Designing a Minibinder for TsaE

An acidic surface with a few nonpolar patches poses an awkward problem: a binder must cover the oily side chains without stripping water from charged groups that it cannot pair. The site considered here, on the tRNA threonylcarbamoyladenosine biosynthesis protein TsaE from Planctomycetota, combined such a surface with an exposed β-strand. All structures and binding outcomes below came from computation, and none was measured.

Target sequence: MTTYTYTSRSLDETDELGRQIAAAAEPGDVLALVGTLGAGKTRLVQAIAVALGNAVESITSPTFVLVNEYTRGKLPLYHFDVYRLKDDDEFLELGAEEYFDRDGVTLIEWGDRVEHLLPERATVITLEIDPNDHRVVTITGSLAARLPA

Starting binder, 93 residues: MILFYIDIDNGDVSITLLGGPRDDIDEAVEEAEELAEEYGEEIDVEEIREALENGENVFLISVNEDGEVRLYAIEADSAFEAREKLYDYRRSQ

This is the structural model for those sequences.
Amino acid sequence: MTTYTYTSRSLDETDELGRQIAAAAEPGDVLALVGTLGAGKTRLVQAIAVALGNAVESITSPTFVLVNEYTRGKLPLYHFDVYRLKDDDEFLELGAEEYFDRDGVTLIEWGDRVEHLLPERATVITLEIDPNDHRVVTITGSLAARLPA
Amino acid sequence: MILFYIDIDNGDVSITLLGGPRDDIDEAVEEAEELAEEYGEEIDVEEIREALENGENVFLISVNEDGEVRLYAIEADSAFEAREKLYDYRRSQ
């Protein structure tokens, strides 16, 4: 399994990672974003969504909204925030598995909470804050092999 | 026993929970009634309450097409099934 590591020292560098992820994304990709509150998960989602052609003001964290579908970009984007879900049944009742089989990209904030329900092809994107307040991003799974060296 | 709210606005979709994070059936039904009143639509809130109390999921779906909003209440096992049921219902009308 390929592991890709990227250190972001600025919002511009996070936006660049978002463009690389968007360029590597394929229909049916499932991306689980993992990291503490404030680690930059939503910012990275915004960068990916903008790179796919969505307006930045339309991309928000769905903390009270469980799912947003964004279909105006070059690939449909299905954005989940599972922080407030109580159990596996609620995730399945949203129709999550049907989204995985659609022709878009599924992005799941707090995706480690539902990792056991994700397809084996899922990509895991882990965001950590280092001592210099930079973002160390580790990507594993199918999309990581498609990122530029 | 969750009341989901699905808002479909010219192809843009969002899904939320009614009744807040506490799964409060009384609050969920009140929120559903407020949505119906806001849109000038009628829904059977007692049927929704009974379904929720029986442990079933209900999906309240608003469809906004160029400013015309229709509101539907659908029992289903998932948001996907609820939307398929609504699609079938609307085609038969």

In the starting model, the binder's second strand paired with the target's strand through backbone hydrogen bonds, while its first strand and third helix met the target's helical residues. Each mutant was made from the running best and compared with it.

The first mutant, with threonine in place of Ile15 and arginine in place of Ala79, was predicted to be strongly deleterious. Ile15, in the binder's second strand, had packed on target Val67 and Leu94, and Ala79, in its third helix, also touched Leu94. No reliable pose emerged, perhaps because polar side chains suited this nonpolar patch poorly.

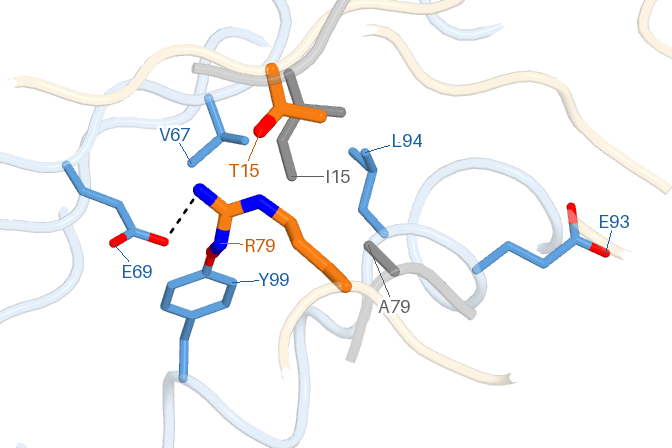
Thr15 and Arg79 near target Val67, Glu93 and Leu94, with old side chains gray, new ones orange and target residues blue. Each close-up shows one of several predicted models, with close polar atoms joined by dashes; a bond that most other predictions lack is treated as absent in the text.

Arginine in place of Ile2, tryptophan in place of Asp23, lysine in place of Ser78 and tyrosine in place of Arg83 were together predicted to be highly deleterious. Ile2 and Ser78 had rested on target Glu90 and Glu93, while Asp23 and Arg83 formed salt bridges with target Lys86 and Glu69. Removing both ion pairs may have outweighed any attraction from the new positive charges.

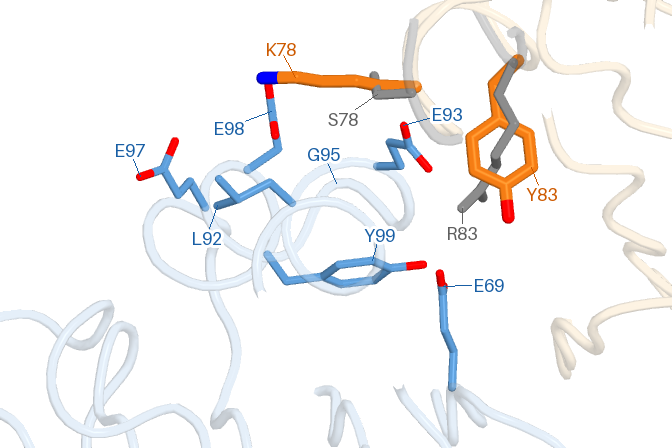
Tyr83 and Lys78 near target Glu69, Glu93 and Tyr99.

The next mutant carried alanine in place of Leu17, arginine in place of Phe59, glutamine in place of Asp77 and leucine in place of Phe80, and was predicted to be deleterious. Positions 59 and 77 had only grazed the target, but Leu17 and Phe80 had covered target Leu66 and Glu98. Shrinking both possibly explained the uncertain docking.

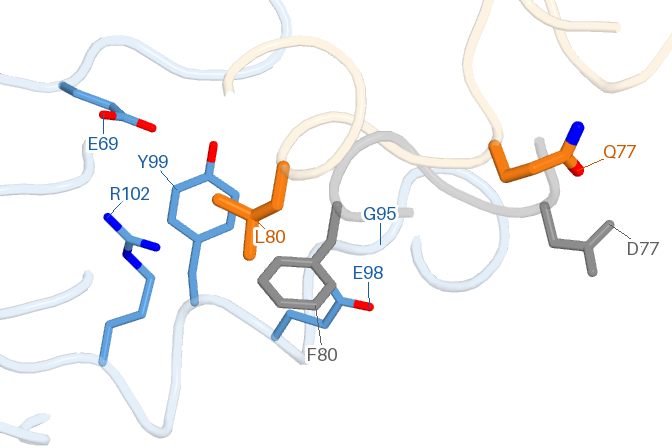
Leu80 and Gln77 near target Glu98, Tyr99 and Arg102.

Histidine in place of Phe80 with leucine in place of Arg83 was predicted to be severely deleterious. On the binder's third helix, this pair made the ring beside target Glu98 smaller and more polar. It also removed the guanidinium group that had bonded to target Glu69 and Tyr99, a role that leucine could not fill.

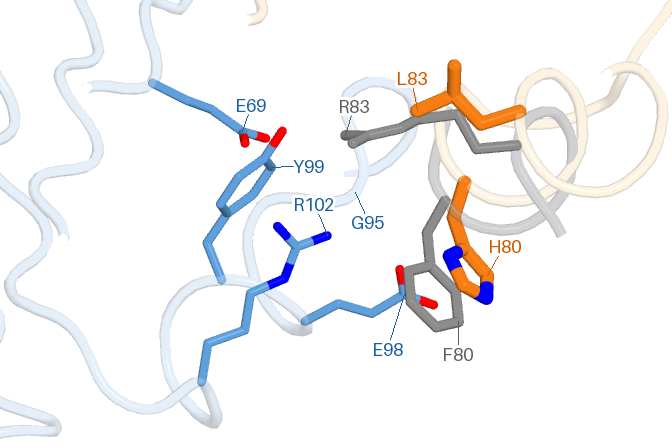
His80 and Leu83 near target Glu69, Glu98 and Tyr99.

Another mutant combined valine in place of Ile15, tryptophan in place of Thr16, serine in place of Leu17 and valine in place of Arg83. It was predicted to be strongly deleterious. The strand residues had packed along target Phe64 to Val67, and the arginine's salt bridge was removed as well, so the cause could not be isolated.

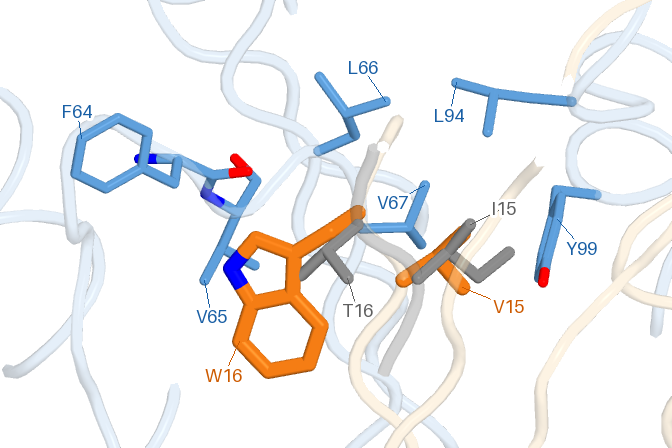
Val15 and Trp16 near target Phe64, Val65 and Val67.

Threonine in place of Leu17, valine in place of Ile25, asparagine in place of Ser78 and lysine in place of Phe80 made a set predicted to be very deleterious. Ile25 had no lasting target contact. Polar groups replaced the nonpolar ones on target Leu66 and Glu98, which may explain why the binder found no settled position.

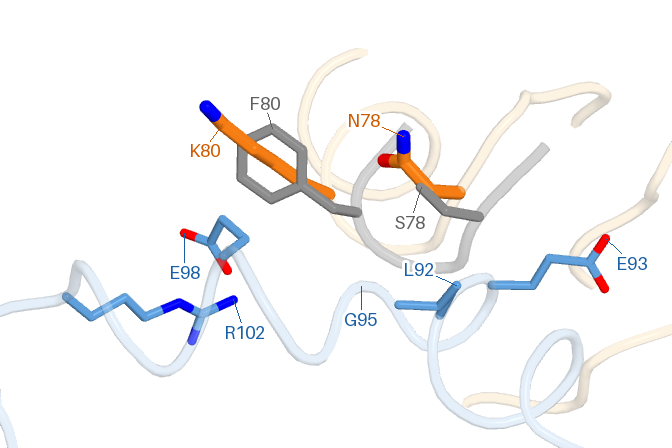
Asn78 and Lys80 near target Glu93 and Glu98.

Tyrosine in place of Phe4 with asparagine in place of Asp12 was predicted to be beneficial. The first-strand ring still packed on target Glu93 and Leu94, now reached Leu66, and gained a hydrogen bond to Glu93. Position 12 gave up its salt bridge with target Arg72, while neighboring Gly11 gained a backbone hydrogen bond to target Thr71, and Arg83 lost its bond to target Tyr99. Either mutation could have supplied the gain, and both entered the running best.

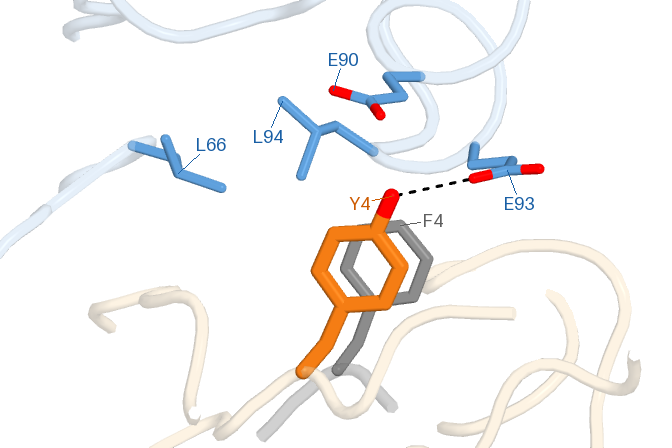
Tyr4 near target Leu66, Glu93 and Leu94.

A mutant with asparagine in place of Tyr4, glutamate in place of Asn12, aspartate in place of Asn57 and methionine in place of Phe80 was predicted to be highly deleterious. It removed the rings on target Leu94 and Glu98. Loop residue Asn57 had hydrogen-bonded to target Glu93, which an aspartate would probably repel.

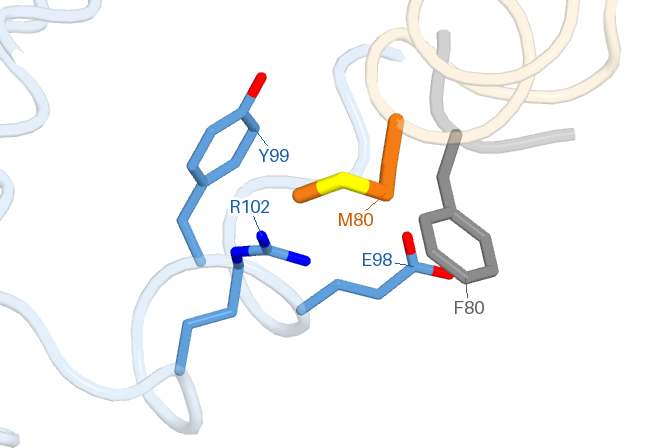
Met80 near target Glu98, Tyr99 and Arg102.

Lysine in place of Ile15 and phenylalanine in place of Asp23 were jointly predicted to be severely deleterious. A charge replaced the branched hydrocarbon on target Val67, and the loop could no longer form its salt bridge with target Lys86. Either might have unsettled the complex.

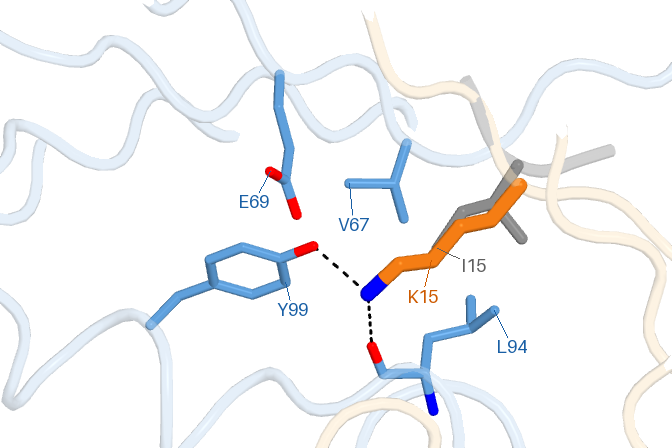
Lys15 near target Val67, Leu94 and Tyr99.

Next came lysine in place of Val13, tyrosine in place of Ser14, tyrosine in place of Pro21 and valine in place of Ala79, a combination predicted to be strongly deleterious. Val13, Pro21 and Ala79 had packed on target Glu69, Phe64 and Leu94, respectively. Every replacement was larger, so crowding was a plausible reason that no dependable pose appeared.

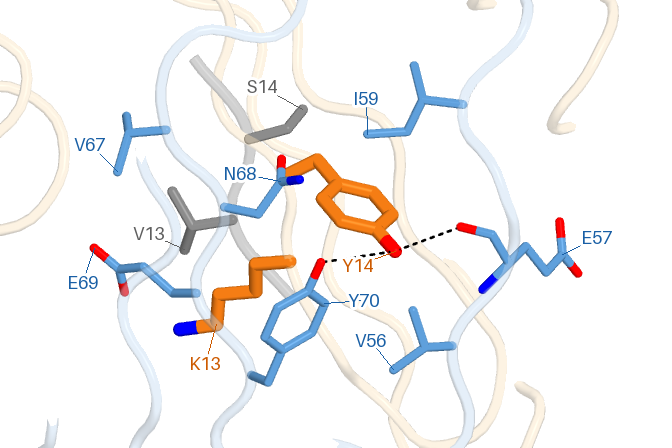
Tyr14 and Lys13 near target Val67, Asn68 and Glu69.

Phenylalanine in place of Tyr4, valine in place of Leu17, methionine in place of Ile74 and alanine in place of Glu75 were together predicted to be strongly beneficial. The pose shifted. Restored Phe4 packed on target Glu93 and Leu94 without the hydrogen bond, and Val17 packed on target Glu90, whereas the leucine had by then only brushed the target. Ile2 gained contact with target Asp89 and Glu93, and Ile15 regained Leu94, although the Gly11 hydrogen bond and Asp23 salt bridge disappeared. Positions 74 and 75, in the fourth strand, made no steady target contact. Better seating may explain the gain, but no single mutation could be credited. This mutant became the running best.

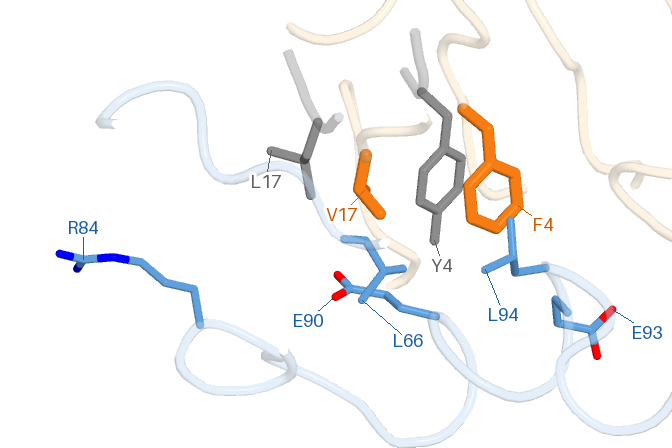
Phe4 and Val17 near target Glu90, Glu93 and Leu94.

Alanine in place of Ser14, serine in place of Thr16, tyrosine in place of Pro21 and phenylalanine in place of Arg22 were predicted to be very deleterious as a group. Both strand residues had packed on target Val65. In the following loop, Pro21 had rested on target Asp87 and Glu90, and Arg22 had formed a salt bridge with Asp87 that phenylalanine could not reproduce.

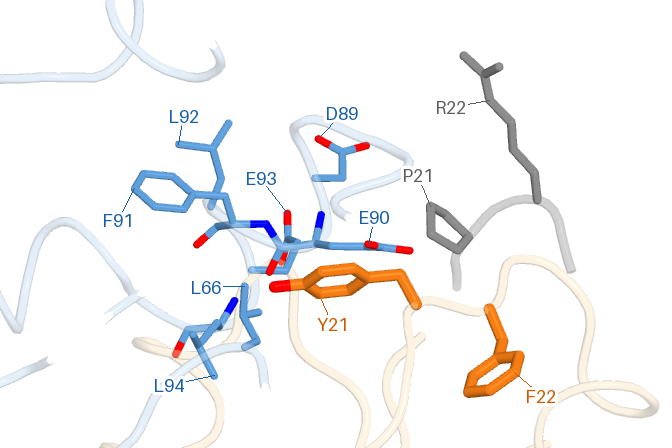
Tyr21 and Phe22, laid onto the earlier pose, near target Asp89, Glu90 and Glu93.

Isoleucine in place of Thr16 with valine in place of Pro21 was predicted to be highly deleterious. The old contacts, with target Val65 and with Asp87 and Glu90, did not readily explain so large a loss from modest substitutions. Proline may have been holding the loop in shape.

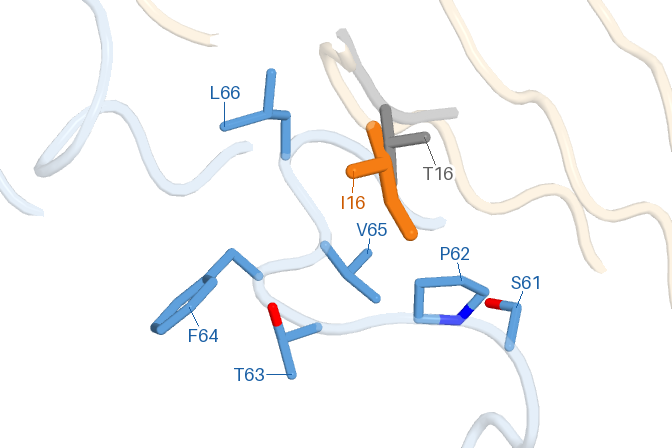
Ile16 near target Phe64, Val65 and Leu66.

The mutant bearing isoleucine in place of Pro21, glutamine in place of Asn57, tyrosine in place of Phe59 and leucine in place of Ala79 was predicted to be strongly deleterious. Ile21 left target Asp87 and Glu90, Gln57 lost the hydrogen bond to target Glu93, and Tyr59 made no steady contact. Leu79 packed on target Tyr99 but lacked alanine's backbone bond to Leu94. Ile2 and Ile15 also lost packing, suggesting that the larger residues displaced the binder.

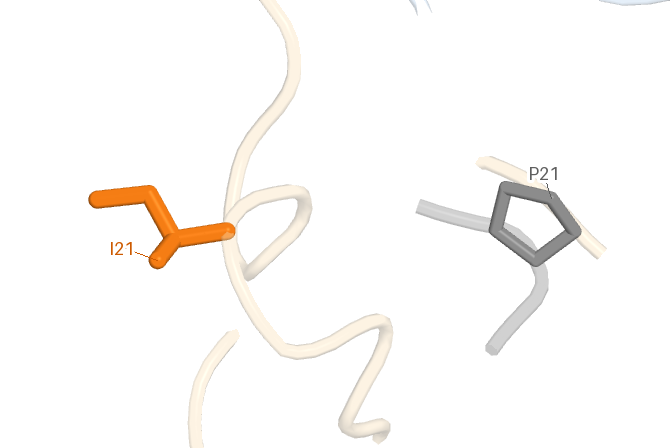
Ile21, with the old binder laid onto the new pose and no target residue near enough to draw.

Tyrosine in place of Val13, valine in place of Ser14, lysine in place of Ser78 and glutamate in place of Phe80 made a mutant predicted to be severely deleterious. Bulkier residues replaced those on target Glu69 and Val65. Ser78 had hydrogen-bonded to target Glu98, and Phe80 had covered Glu98, Tyr99 and Arg102, so the new glutamate probably faced a like charge.

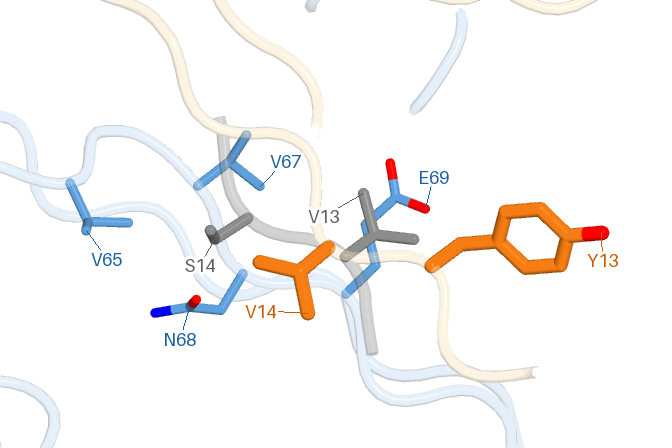
Tyr13 and Val14, laid onto the earlier pose, near target Val65, Val67 and Glu69.

Valine in place of Ile2, histidine in place of Phe4, alanine in place of Ser14 and methionine in place of Ile15 were collectively predicted to be strongly deleterious. Ile2 had lain against target Asp89, Glu90 and Glu93, while Phe4 and Ile15 both touched target Leu94. Altering their size, polarity and branching together may have spoiled that fit.

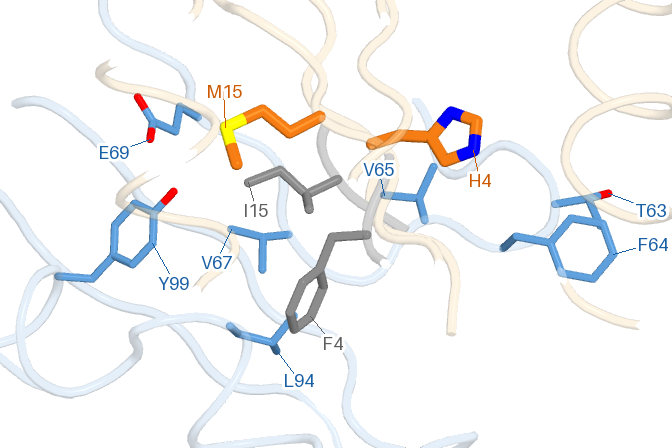
Met15 and His4 near target Val67, Leu94 and Tyr99.

The best design overall carried Asn12, Val17, Met74 and Ala75. It was predicted to be a large improvement on the start, with a confidently modelled interface.

Final binder: MILFYIDIDNGNVSITVLGGPRDDIDEAVEEAEELAEEYGEEIDVEEIREALENGENVFLISVNEDGEVRLYAMAADSAFEAREKLYDYRRSQ

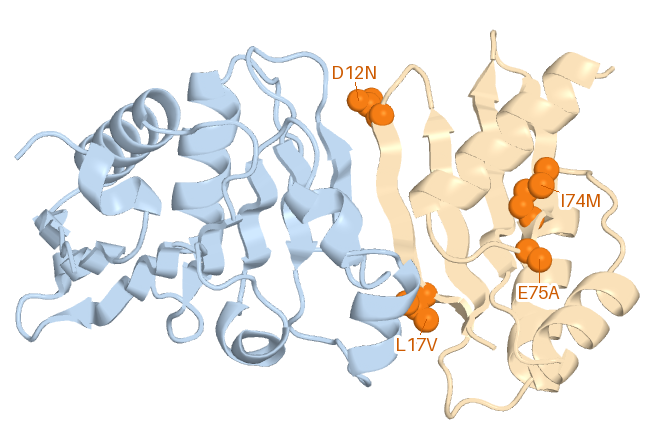
The final complex, with the target pale blue, the binder pale orange and side chains differing from the start as orange spheres.

The predictions favored a binder whose Val13 and Ile15 paired through their backbones with target Glu69, Val67 and Leu66. Around target Leu94, they favored branched Ile15, an aromatic ring at position 4 and small Ala79. The acidic surface was met partly by packing, from Ile2, Val17, Pro21 and Phe80, and partly by specific polar partners: Arg22 for target Asp87, Asn57 for Glu93, Ser78 for Glu98, and Arg83 for Glu69 and Tyr99.

Because mutations always came in groups, these preferences remained inferences. The models argued against polar or charged groups at position 15, extra bulk at 13, 21 or 79, replacing Phe80 or Arg83, and adding acids beside target Glu93 or Glu98. They gave no support to adding positive charge simply because the site was acidic.